The target is the archaeal proteasome lid subunit RPN8/RPN11, which contains a Jab1/MPN domain.

Target sequence: MNKNIEIEKGTLEFILEIGKSAYPKEMVGLLTTKDKVISDVILVPGTFTSEVNAIMRLDMLPVGMNVIGSVHSHPSGNTRPSEADKQMFSKNGKIHIITGSPFKWGDWSFYDKQAKEISLKVVEGDEDDTWSEEIKWLKENIEE

Starting minibinder sequence: IIPFGQKKSKDLIMMLSAIFEEPEDPNDNEITITLMAAIYDRVNGKAYVLEKTVRVPKGDIKATMKARLEFLEKADDKAKEIKRNH

Here is the predicted structure of the unmutated complex.
């Protein structure tokens, strides 16, 4: 099921550092893919962290976005899923990541929909800059 | 959630998102937008999170786009500040 899904090293670094920045609060995000590689994380603002199930289930995401699963942090450092995590995993997404304090390289675990631990190949990503395109698009469409 | 920008380089990773909320009160004619930017400085190993909440009239696409652009420019300014400290 999850064969050939890989994750960019930069995305893992990002996830770890954001979790460290949020400590002692939980960070939550959605994982998106490009060409079967988990390449981006969409952060869920703090006021919405309890609503991840609803966001994914109610199709509140933009059309065409390739959300494959979720990520969240455990400030305790225990990267095993709680019963609530297992229930969320079973209902939403295909791949889930839990990170934990102290958020060093390797302080994560990957899970499938059944909350069974899996391995993902870590790959180097390409440089990417949709930022400049978004700014250009916004400027062009505001002048109307 | 609407992701509206990312930048990935050897020096910096940045991701922006927005969440739109309809008002609970049907007589309220504004929506609430929560904008978030996460910036990871790969050189210094430090992350920054910016968040701003704004209210705009329902259906006012121009106001929505202006709010997104203003936030994007603030995040870009932060990114430039970070790079100057490299």
């Amino acid at each position: 099921m999850n064969k050939n899904i890989e994750i960019e090293k930069g995305t893992l670094e990002f996830i770890l550092e954001i979790g460290k920045s949020a400590y002692p609060k939980e960070m939550v995000g959605l994982l998106t893919t490009k060409d079967k590689v988990i390449s981006d994380v969409i952060l869920v603002p703090g006021t919405f962290t309890s609503e991840v199930n609803a966001i994914m289930r109610l199709d509140m995401l933009p059309v065409g976005m390739n959300v494959i699963g979720s990520v969240h942090s455990h400030p305790s450092g225990n990267t095993r899923p709680s019963e609530a995590d297992k229930q969320m995993f079973s209902k939403n997404g295909k791949i889930h990541i839990i990170t934990g304090s102290p958020f060093k390289w390797g302080d994560w675990s990957f899970y499938d929909k059944q909350a069974k631990e899996i391995s993902l190949k870590v790959v180097e990503g390409d440089e990417d800059d949709t930022w400049s395109e978004e700014i250009k698009w916004l400027k062009e469409n505001i002048e109307e | 959630i609407i992701p509206f920008g990312q930048k990935k380089s050897k020096d910096l990773i940045m991701m922006l998102s927005a969440i739109f909320e309809e008002p609970e009160d049907p007589n309220d004619n504004e929506i609430t937008i929560t904008l978030m930017a996460a910036i990871y400085d790969r050189v210094n190993g430090k992350a920054y999170v910016l968040e701003k909440t704004v209210r705009v009239p329902k259906g006012d696409i121009k106001a929505t786009m202006k709010a997104r652009l203003e936030f994007l420019e603030k995040a870009d300014d932060k990114a430039k500040e970070i790079k100057r400290n490299h």

All structures and outcomes here come from computed predictions rather than measurements.

## Variant 1

Problem: Is the pair A38L and R68K predicted to improve binding, or is it a liability?

Solution: It's a predicted liability, so the starting design remains the running best. There, binder Ala38 sits against target Phe14, Ile18 and Leu43, and binder Arg68 forms a salt bridge with target Glu134. The variant cannot be placed reliably on the target, so crowding by the larger leucine is only a possibility.

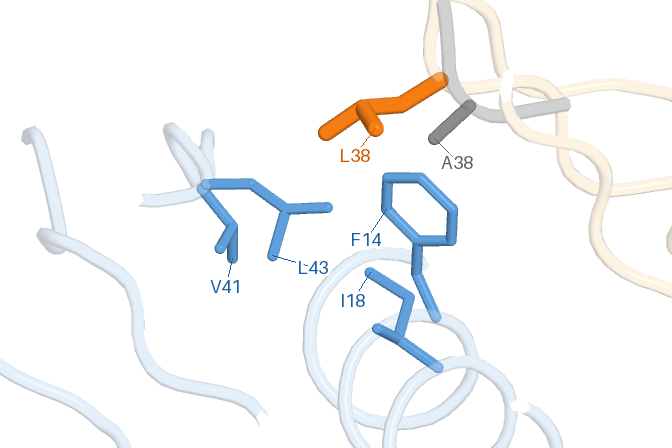
A38L near target Phe14, Ile18 and Leu43, with the old side chain gray, the new one orange and target residues blue. Dashes in these pictures mark polar contacts in a single prediction; the description keeps to bonds found in a majority of the models.

## Variant 2

Problem: What is the expected affinity change for the K7T and R42F variant?

Solution: A predicted decrease. In the running best, binder Lys7 lies against target Asp129, and binder loop residue Arg42 pairs with target Glu13. Both replacements remove positive charge beside acidic residues, which may matter, but the variant's binding geometry is too uncertain to tell.

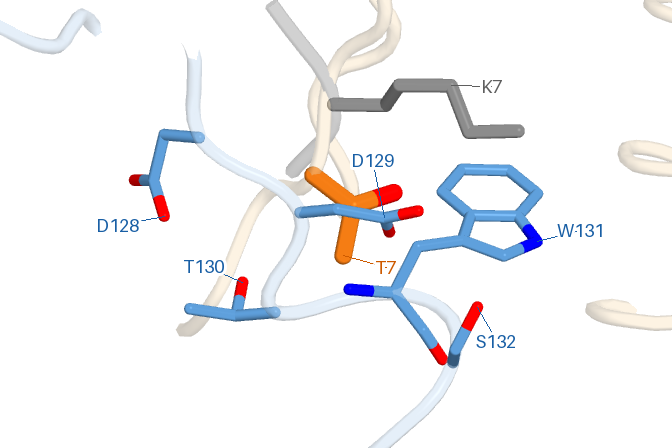
K7T, overlaid on the earlier design's pose, near target Asp128, Asp129 and Trp131.

## Variant 3

Problem: What is the net effect on predicted binding when the running best takes I19N and L69A?

Solution: A net loss. Binder Ile19 originally touches target Pro45 and Phe48, while Leu69 on the binder's helix meets target Leu138, Lys139 and Ile142. No dependable arrangement emerges for the variant, though polar asparagine and short alanine plausibly cover these largely hydrophobic patches less well.

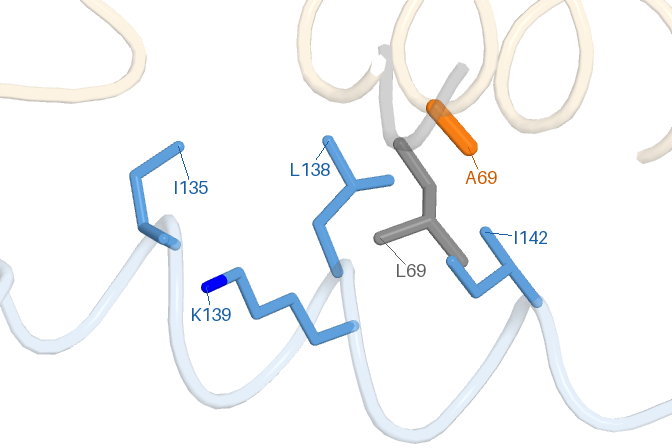
L69A beside target Ile135, Leu138, Lys139 and Ile142.

## Variant 4

Problem: Do Q6K and K62N improve predicted binding, or are they a liability?

Solution: They improve it, and both are carried forward. On the binder's first strand, Lys6 keeps glutamine's backbone hydrogen bonds to target Thr130 and Trp131, and trades a hydrogen bond to Asp128 for salt bridges with target Asp40 and Asp128. On the binder's helix, Lys62 hardly reached the target, whereas Asn62 hydrogen-bonds to the backbone of target Glu143. Either replacement could account for the gain.

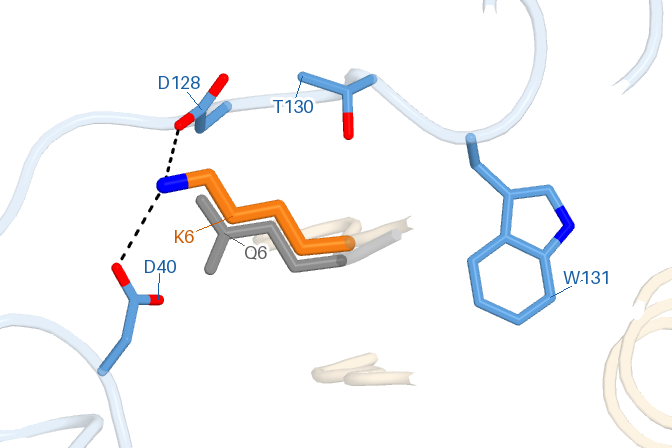
Q6K among target Asp40, Asp128, Thr130 and Trp131.

## Variant 5

Problem: What affinity change is expected for the I19L and M65L variant?

Solution: A predicted increase, making this the running best. Binder Leu19 keeps target Pro45 and Phe48 and also reaches Ile55. Binder Leu65 meets target Trp137, Leu138, Asn141 and Ile142, as methionine did. A better hydrophobic fit at either site may outweigh the loss of the salt bridge between binder Glu73 and target Lys139.

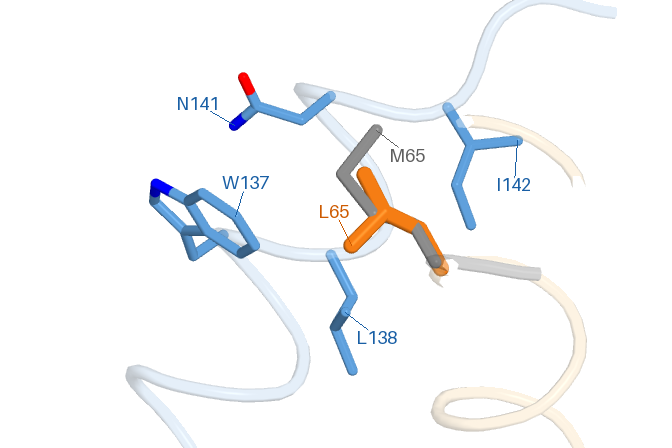
M65L beside target Trp137, Leu138, Asn141 and Ile142.

## Variant 6

Problem: What is the net effect on modelled binding of adding A38G and V49I?

Solution: A large net gain, and both join the running best. On the binder's third strand, Gly38 only grazes target Phe14 and Leu43, where alanine rested. On its fourth, Val49 touched target Ile18 and Leu43, while the larger Ile49 meets Ile18, Ser21 and Ala22. Trimming one side chain and extending another may seat the sheet better against the target helix, but their contributions cannot be separated.

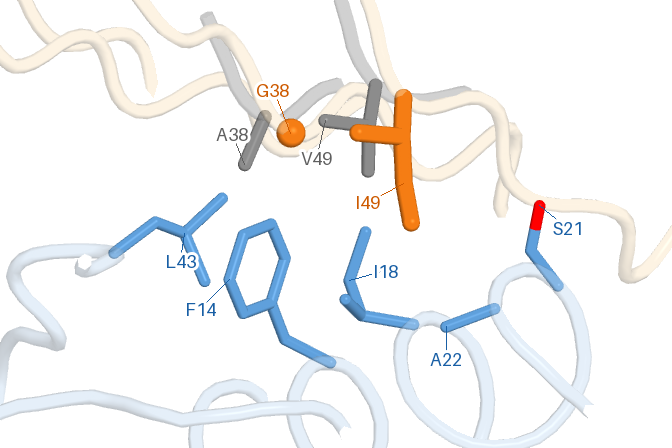
V49I and A38G near target Phe14, Ile18, Ser21, Ala22 and Leu43.

## Variant 7

Problem: Are F4R and E21R expected to improve binding, or are they a liability?

Solution: They are a predicted liability. Binder Phe4 only brushed target Glu134, whereas Arg4 forms a salt bridge with target Asp40. Binder Arg21 turns a like-charge encounter with target Glu51 into another bridge. However, binder Ile1 loses target Ile42, Val44 and Ile55, so the new charge pairs may not repay the lost hydrophobic contact.

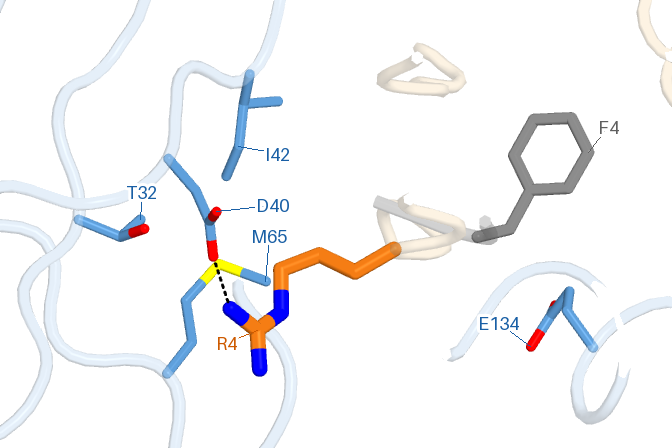
F4R near target Asp40, Ile42, Met65 and Glu134.

## Variant 8

Problem: What is the expected affinity change for the S17W and Y40H variant?

Solution: A large predicted decrease. Binder Ser17 hydrogen-bonds to the backbone of target Leu43; tryptophan gives up that bond and leans on Ile42 and Leu43. The binder's first three residues also lose contacts, suggesting that the bulky ring displaces them. Binder His40 keeps tyrosine's target neighbours, Glu13, Phe14 and Glu17, but is less hydrophobic and may share the blame.

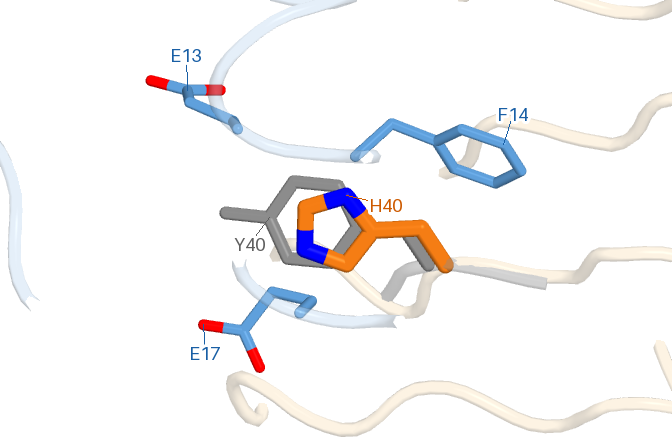
Y40H beside target Glu13, Phe14 and Glu17.

## Variant 9

Problem: What is the net effect on predicted binding when the running best takes L19F and F20R?

Solution: A net loss. Binder Leu19 touches target Pro45 and Ile55 in the running best, while Phe19 spreads over Leu43, Val44, Pro45 and Phe48. Binder position 20 has little contact either way. The binder's first three residues again lose contacts, so extra bulk on the second strand may unsettle them.

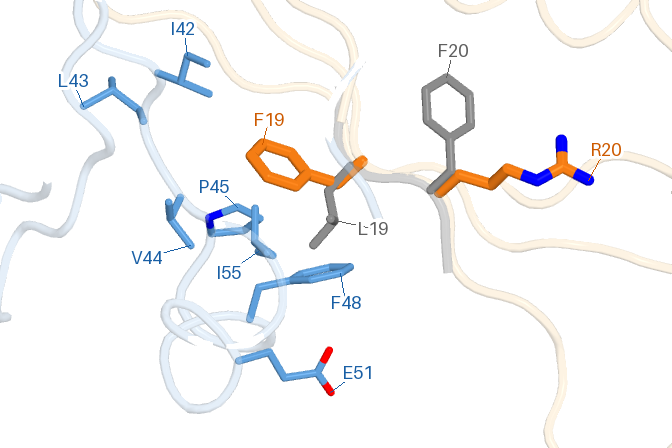
L19F and F20R near target Leu43, Val44, Pro45, Phe48 and Ile55.

## Variant 10

Problem: Do F4L and L16A improve modelled binding, or are they a liability?

Solution: They improve it, and both are carried forward. Binder position 4 still only skims target Glu134, and binder Ala16 touches target Trp131 as leucine did, so these contacts explain little. Elsewhere, binder Leu69 gains target Ile135 and binder Glu73 regains its bridge to target Lys139. The smaller side chains may let the target helix settle closer.

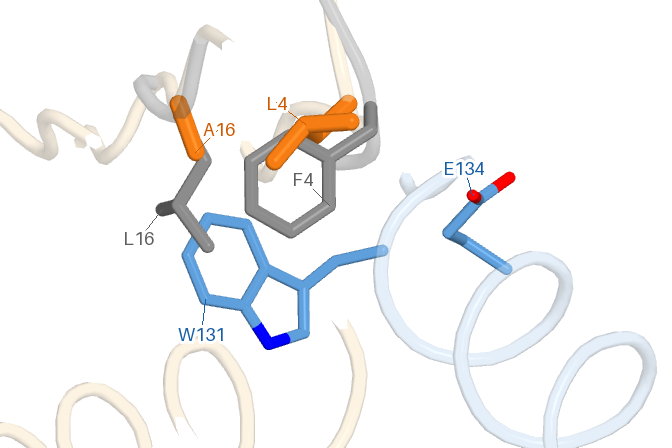
L16A and F4L near target Trp131 and Glu134.

## Variant 11

Problem: What affinity change is expected for the R42K and K66R variant?

Solution: None to speak of in the prediction, so the running best stands. Binder Lys42 loses arginine's salt bridge to target Glu13, while binder Arg66 rests on target Ile142 as lysine did. The bridge appears dispensable, unless the other replacement compensates for it.

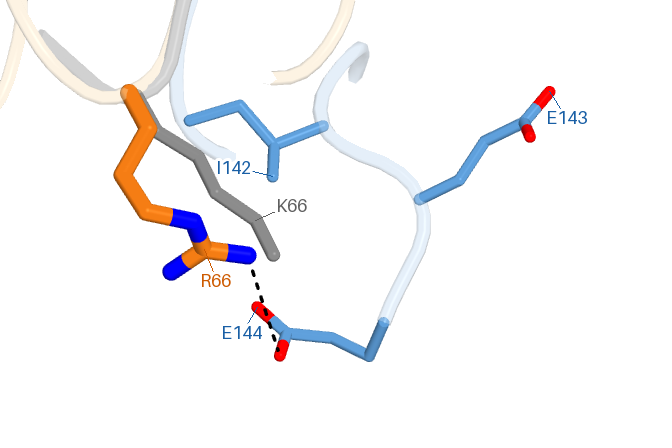
K66R beside target Ile142, Glu143 and Glu144.

## Variant 12

Problem: What is the net effect on computed binding of introducing K6Y and R42H?

Solution: A net loss. Binder Tyr6 retains the backbone hydrogen bonds and also hydrogen-bonds to target Asp128, but lacks lysine's salt bridges to Asp40 and Asp128. Binder His42 loses the bridge to target Glu13. Since variant 11 tolerates losing that bridge, the missing charge at position 6 is the likelier cause.

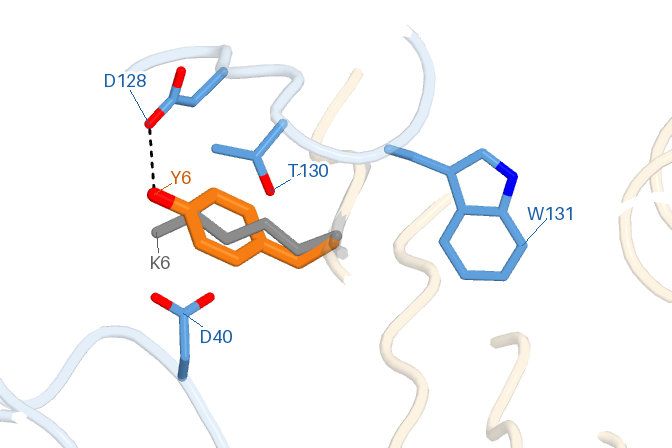
K6Y among target Asp40, Asp128, Thr130 and Trp131.

## Variant 13

Problem: Are L4G and L19V predicted to improve binding, or are they a liability?

Solution: They are a predicted liability. Binder Val19 touches target Pro45 and Phe48 just as leucine does in the running best, and binder position 4 remains marginal. Apart from binder Ile1 losing target Val44, the contacts offer little explanation. Glycine may loosen the first strand, or the shorter valine may fill its site less well.

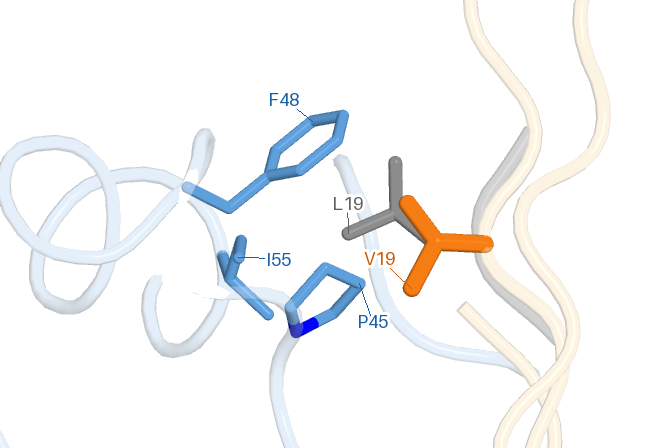
L19V near target Pro45, Phe48 and Ile55.

## Variant 14

Problem: What is the expected affinity change for the M15E and Y40L variant?

Solution: Essentially none is predicted, and neither replacement is kept. Binder Glu15 retains methionine's contacts with target Phe14 and Asp40, but loses Val41 and brings a like charge near Asp40. Binder Leu40 loses tyrosine's hydrogen bond to target Glu13 while still covering Glu13, Phe14 and Glu17. Hydrophobic coverage may matter more there than the bond.

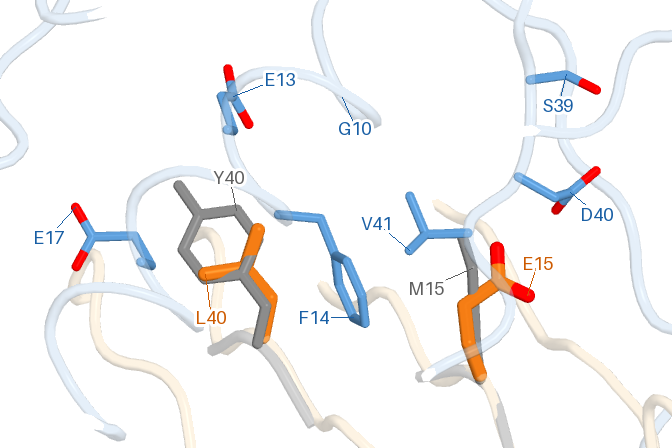
M15E and Y40L near target Glu13, Phe14, Glu17, Asp40 and Val41.

## Variant 15

Problem: What is the net effect on predicted binding when the running best takes Y40R and D76E?

Solution: A large net loss. Binder Arg40 exchanges tyrosine's hydrogen bond with target Glu13 for a salt bridge, but also puts charge beside target Phe14. On the binder's helix, the longer Glu76 lies against target Trp131 and Ile135 without aspartate's hydrogen bond to Trp131. Either the charge or that missing bond could be costly.

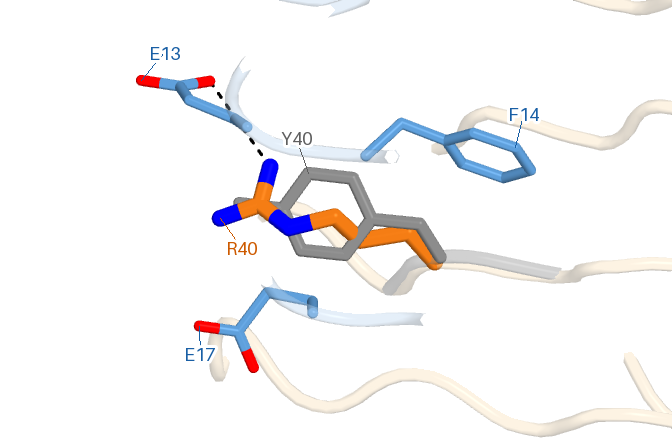
Y40R beside target Glu13, Phe14 and Glu17.

## Variant 16

Problem: Do E21R and E51F improve computed binding, or are they a liability?

Solution: Neither; the prediction is neutral, and the running best stands. Binder Arg21 trades glutamate's contact with target Phe48 for a salt bridge to target Glu51. The binder's own position 51 stays at the fringe, near target Pro45. As in variant 7, the new bridge comes without an overall gain.

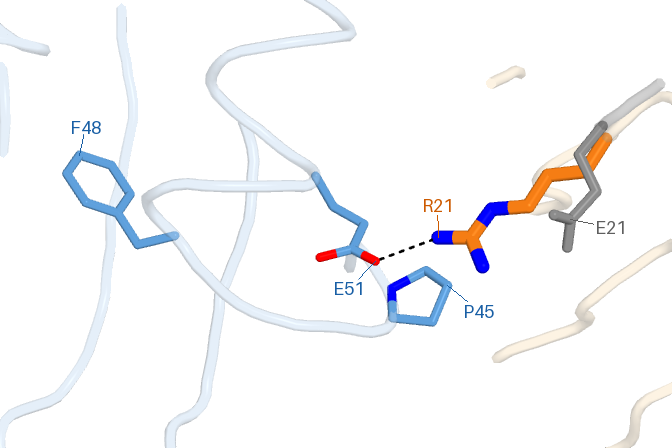
E21R near target Pro45, Phe48 and Glu51.

## Variant 17

Problem: What affinity change is expected for the M14R and M15H variant?

Solution: A large predicted decrease. On the binder's second strand, Arg14 still meets target Trp131, but puts charge where methionine was nonpolar. Binder His15 largely gives up methionine's contacts with target Phe14, Asp40 and Val41. Burying a charge and leaving a gap are both plausible costs.

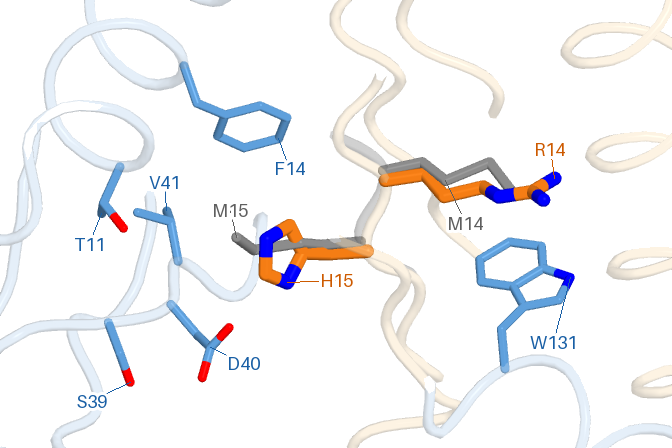
M15H and M14R near target Phe14, Asp40, Val41 and Trp131.

## Variant 18

Problem: What is the net effect on modelled binding of adding K8L and G38K?

Solution: A large net loss. Binder Leu8 touches target Gly125 and Asp126, but forfeits lysine's salt bridges to target Glu8 and Asp40 and its hydrogen bond to the Ser39 backbone. Binder Lys38 puts a long, charged side chain against target Phe14 and Leu43, which glycine scarcely reached. Both replacements look chemically mismatched, and either could drive the loss.

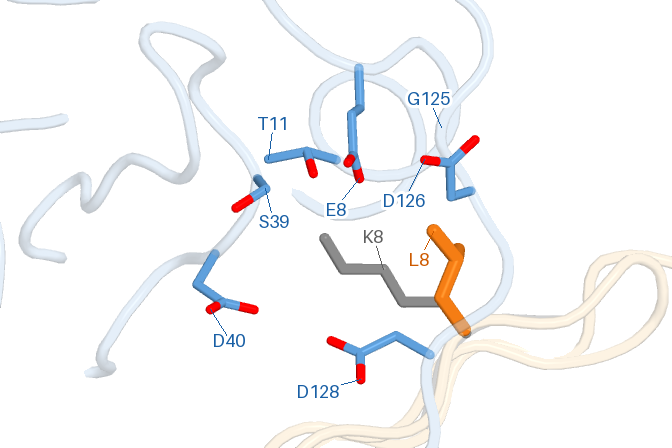
K8L near target Glu8, Ser39, Asp40, Gly125, Asp126 and Asp128.

## The overall best

Variant 10 is the overall best. It carries F4L, Q6K, L16A, I19L, A38G, V49I, K62N and M65L, and its confidently predicted interface ranks far above that of the start.

Final sequence: IIPLGKKKSKDLIMMASALFEEPEDPNDNEITITLMAGIYDRVNGKAYILEKTVRVPKGDINATLKARLEFLEKADDKAKEIKRNH

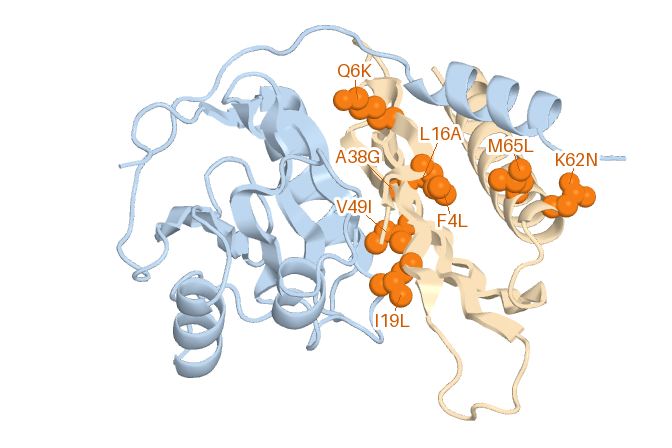
The whole final complex, with the target pale blue, the binder pale orange and side chains that differ from the start as orange spheres.

## What this target wants

Every variant changes two residues, so preferences at single positions are inferences. On the binder's first strand, the predictions favor lysines at 6 and 8, facing the acidic cluster of target Glu8, Asp40 and Asp128, with backbone hydrogen bonds to target Asp128, Thr130 and Trp131.

Across the binder's sheet, they favor tiny Gly38 together with hydrophobic Ile49 against the target helix bearing Phe14 and Ile18, and tyrosine or leucine at 40. Small, polar Ser17 bonds to the backbone of target Leu43, and medium-sized Leu19 suits target Pro45 and Phe48.

Around target Trp131, the favored binder residues are nonpolar Met14, small Ala16 and hydrogen-bonding Asp76. Binder leucines 65, 69 and 72 cover the hydrophobic face running from target Trp131 to Ile142, and binder Asn62 bonds to the backbone just beyond.

The predictions argue against bulk at binder positions 17 and 38, losing the lysines at 6 and 8, and placing charge at 14 or 40. They also disfavor adding a salt bridge at the expense of existing hydrophobic contacts.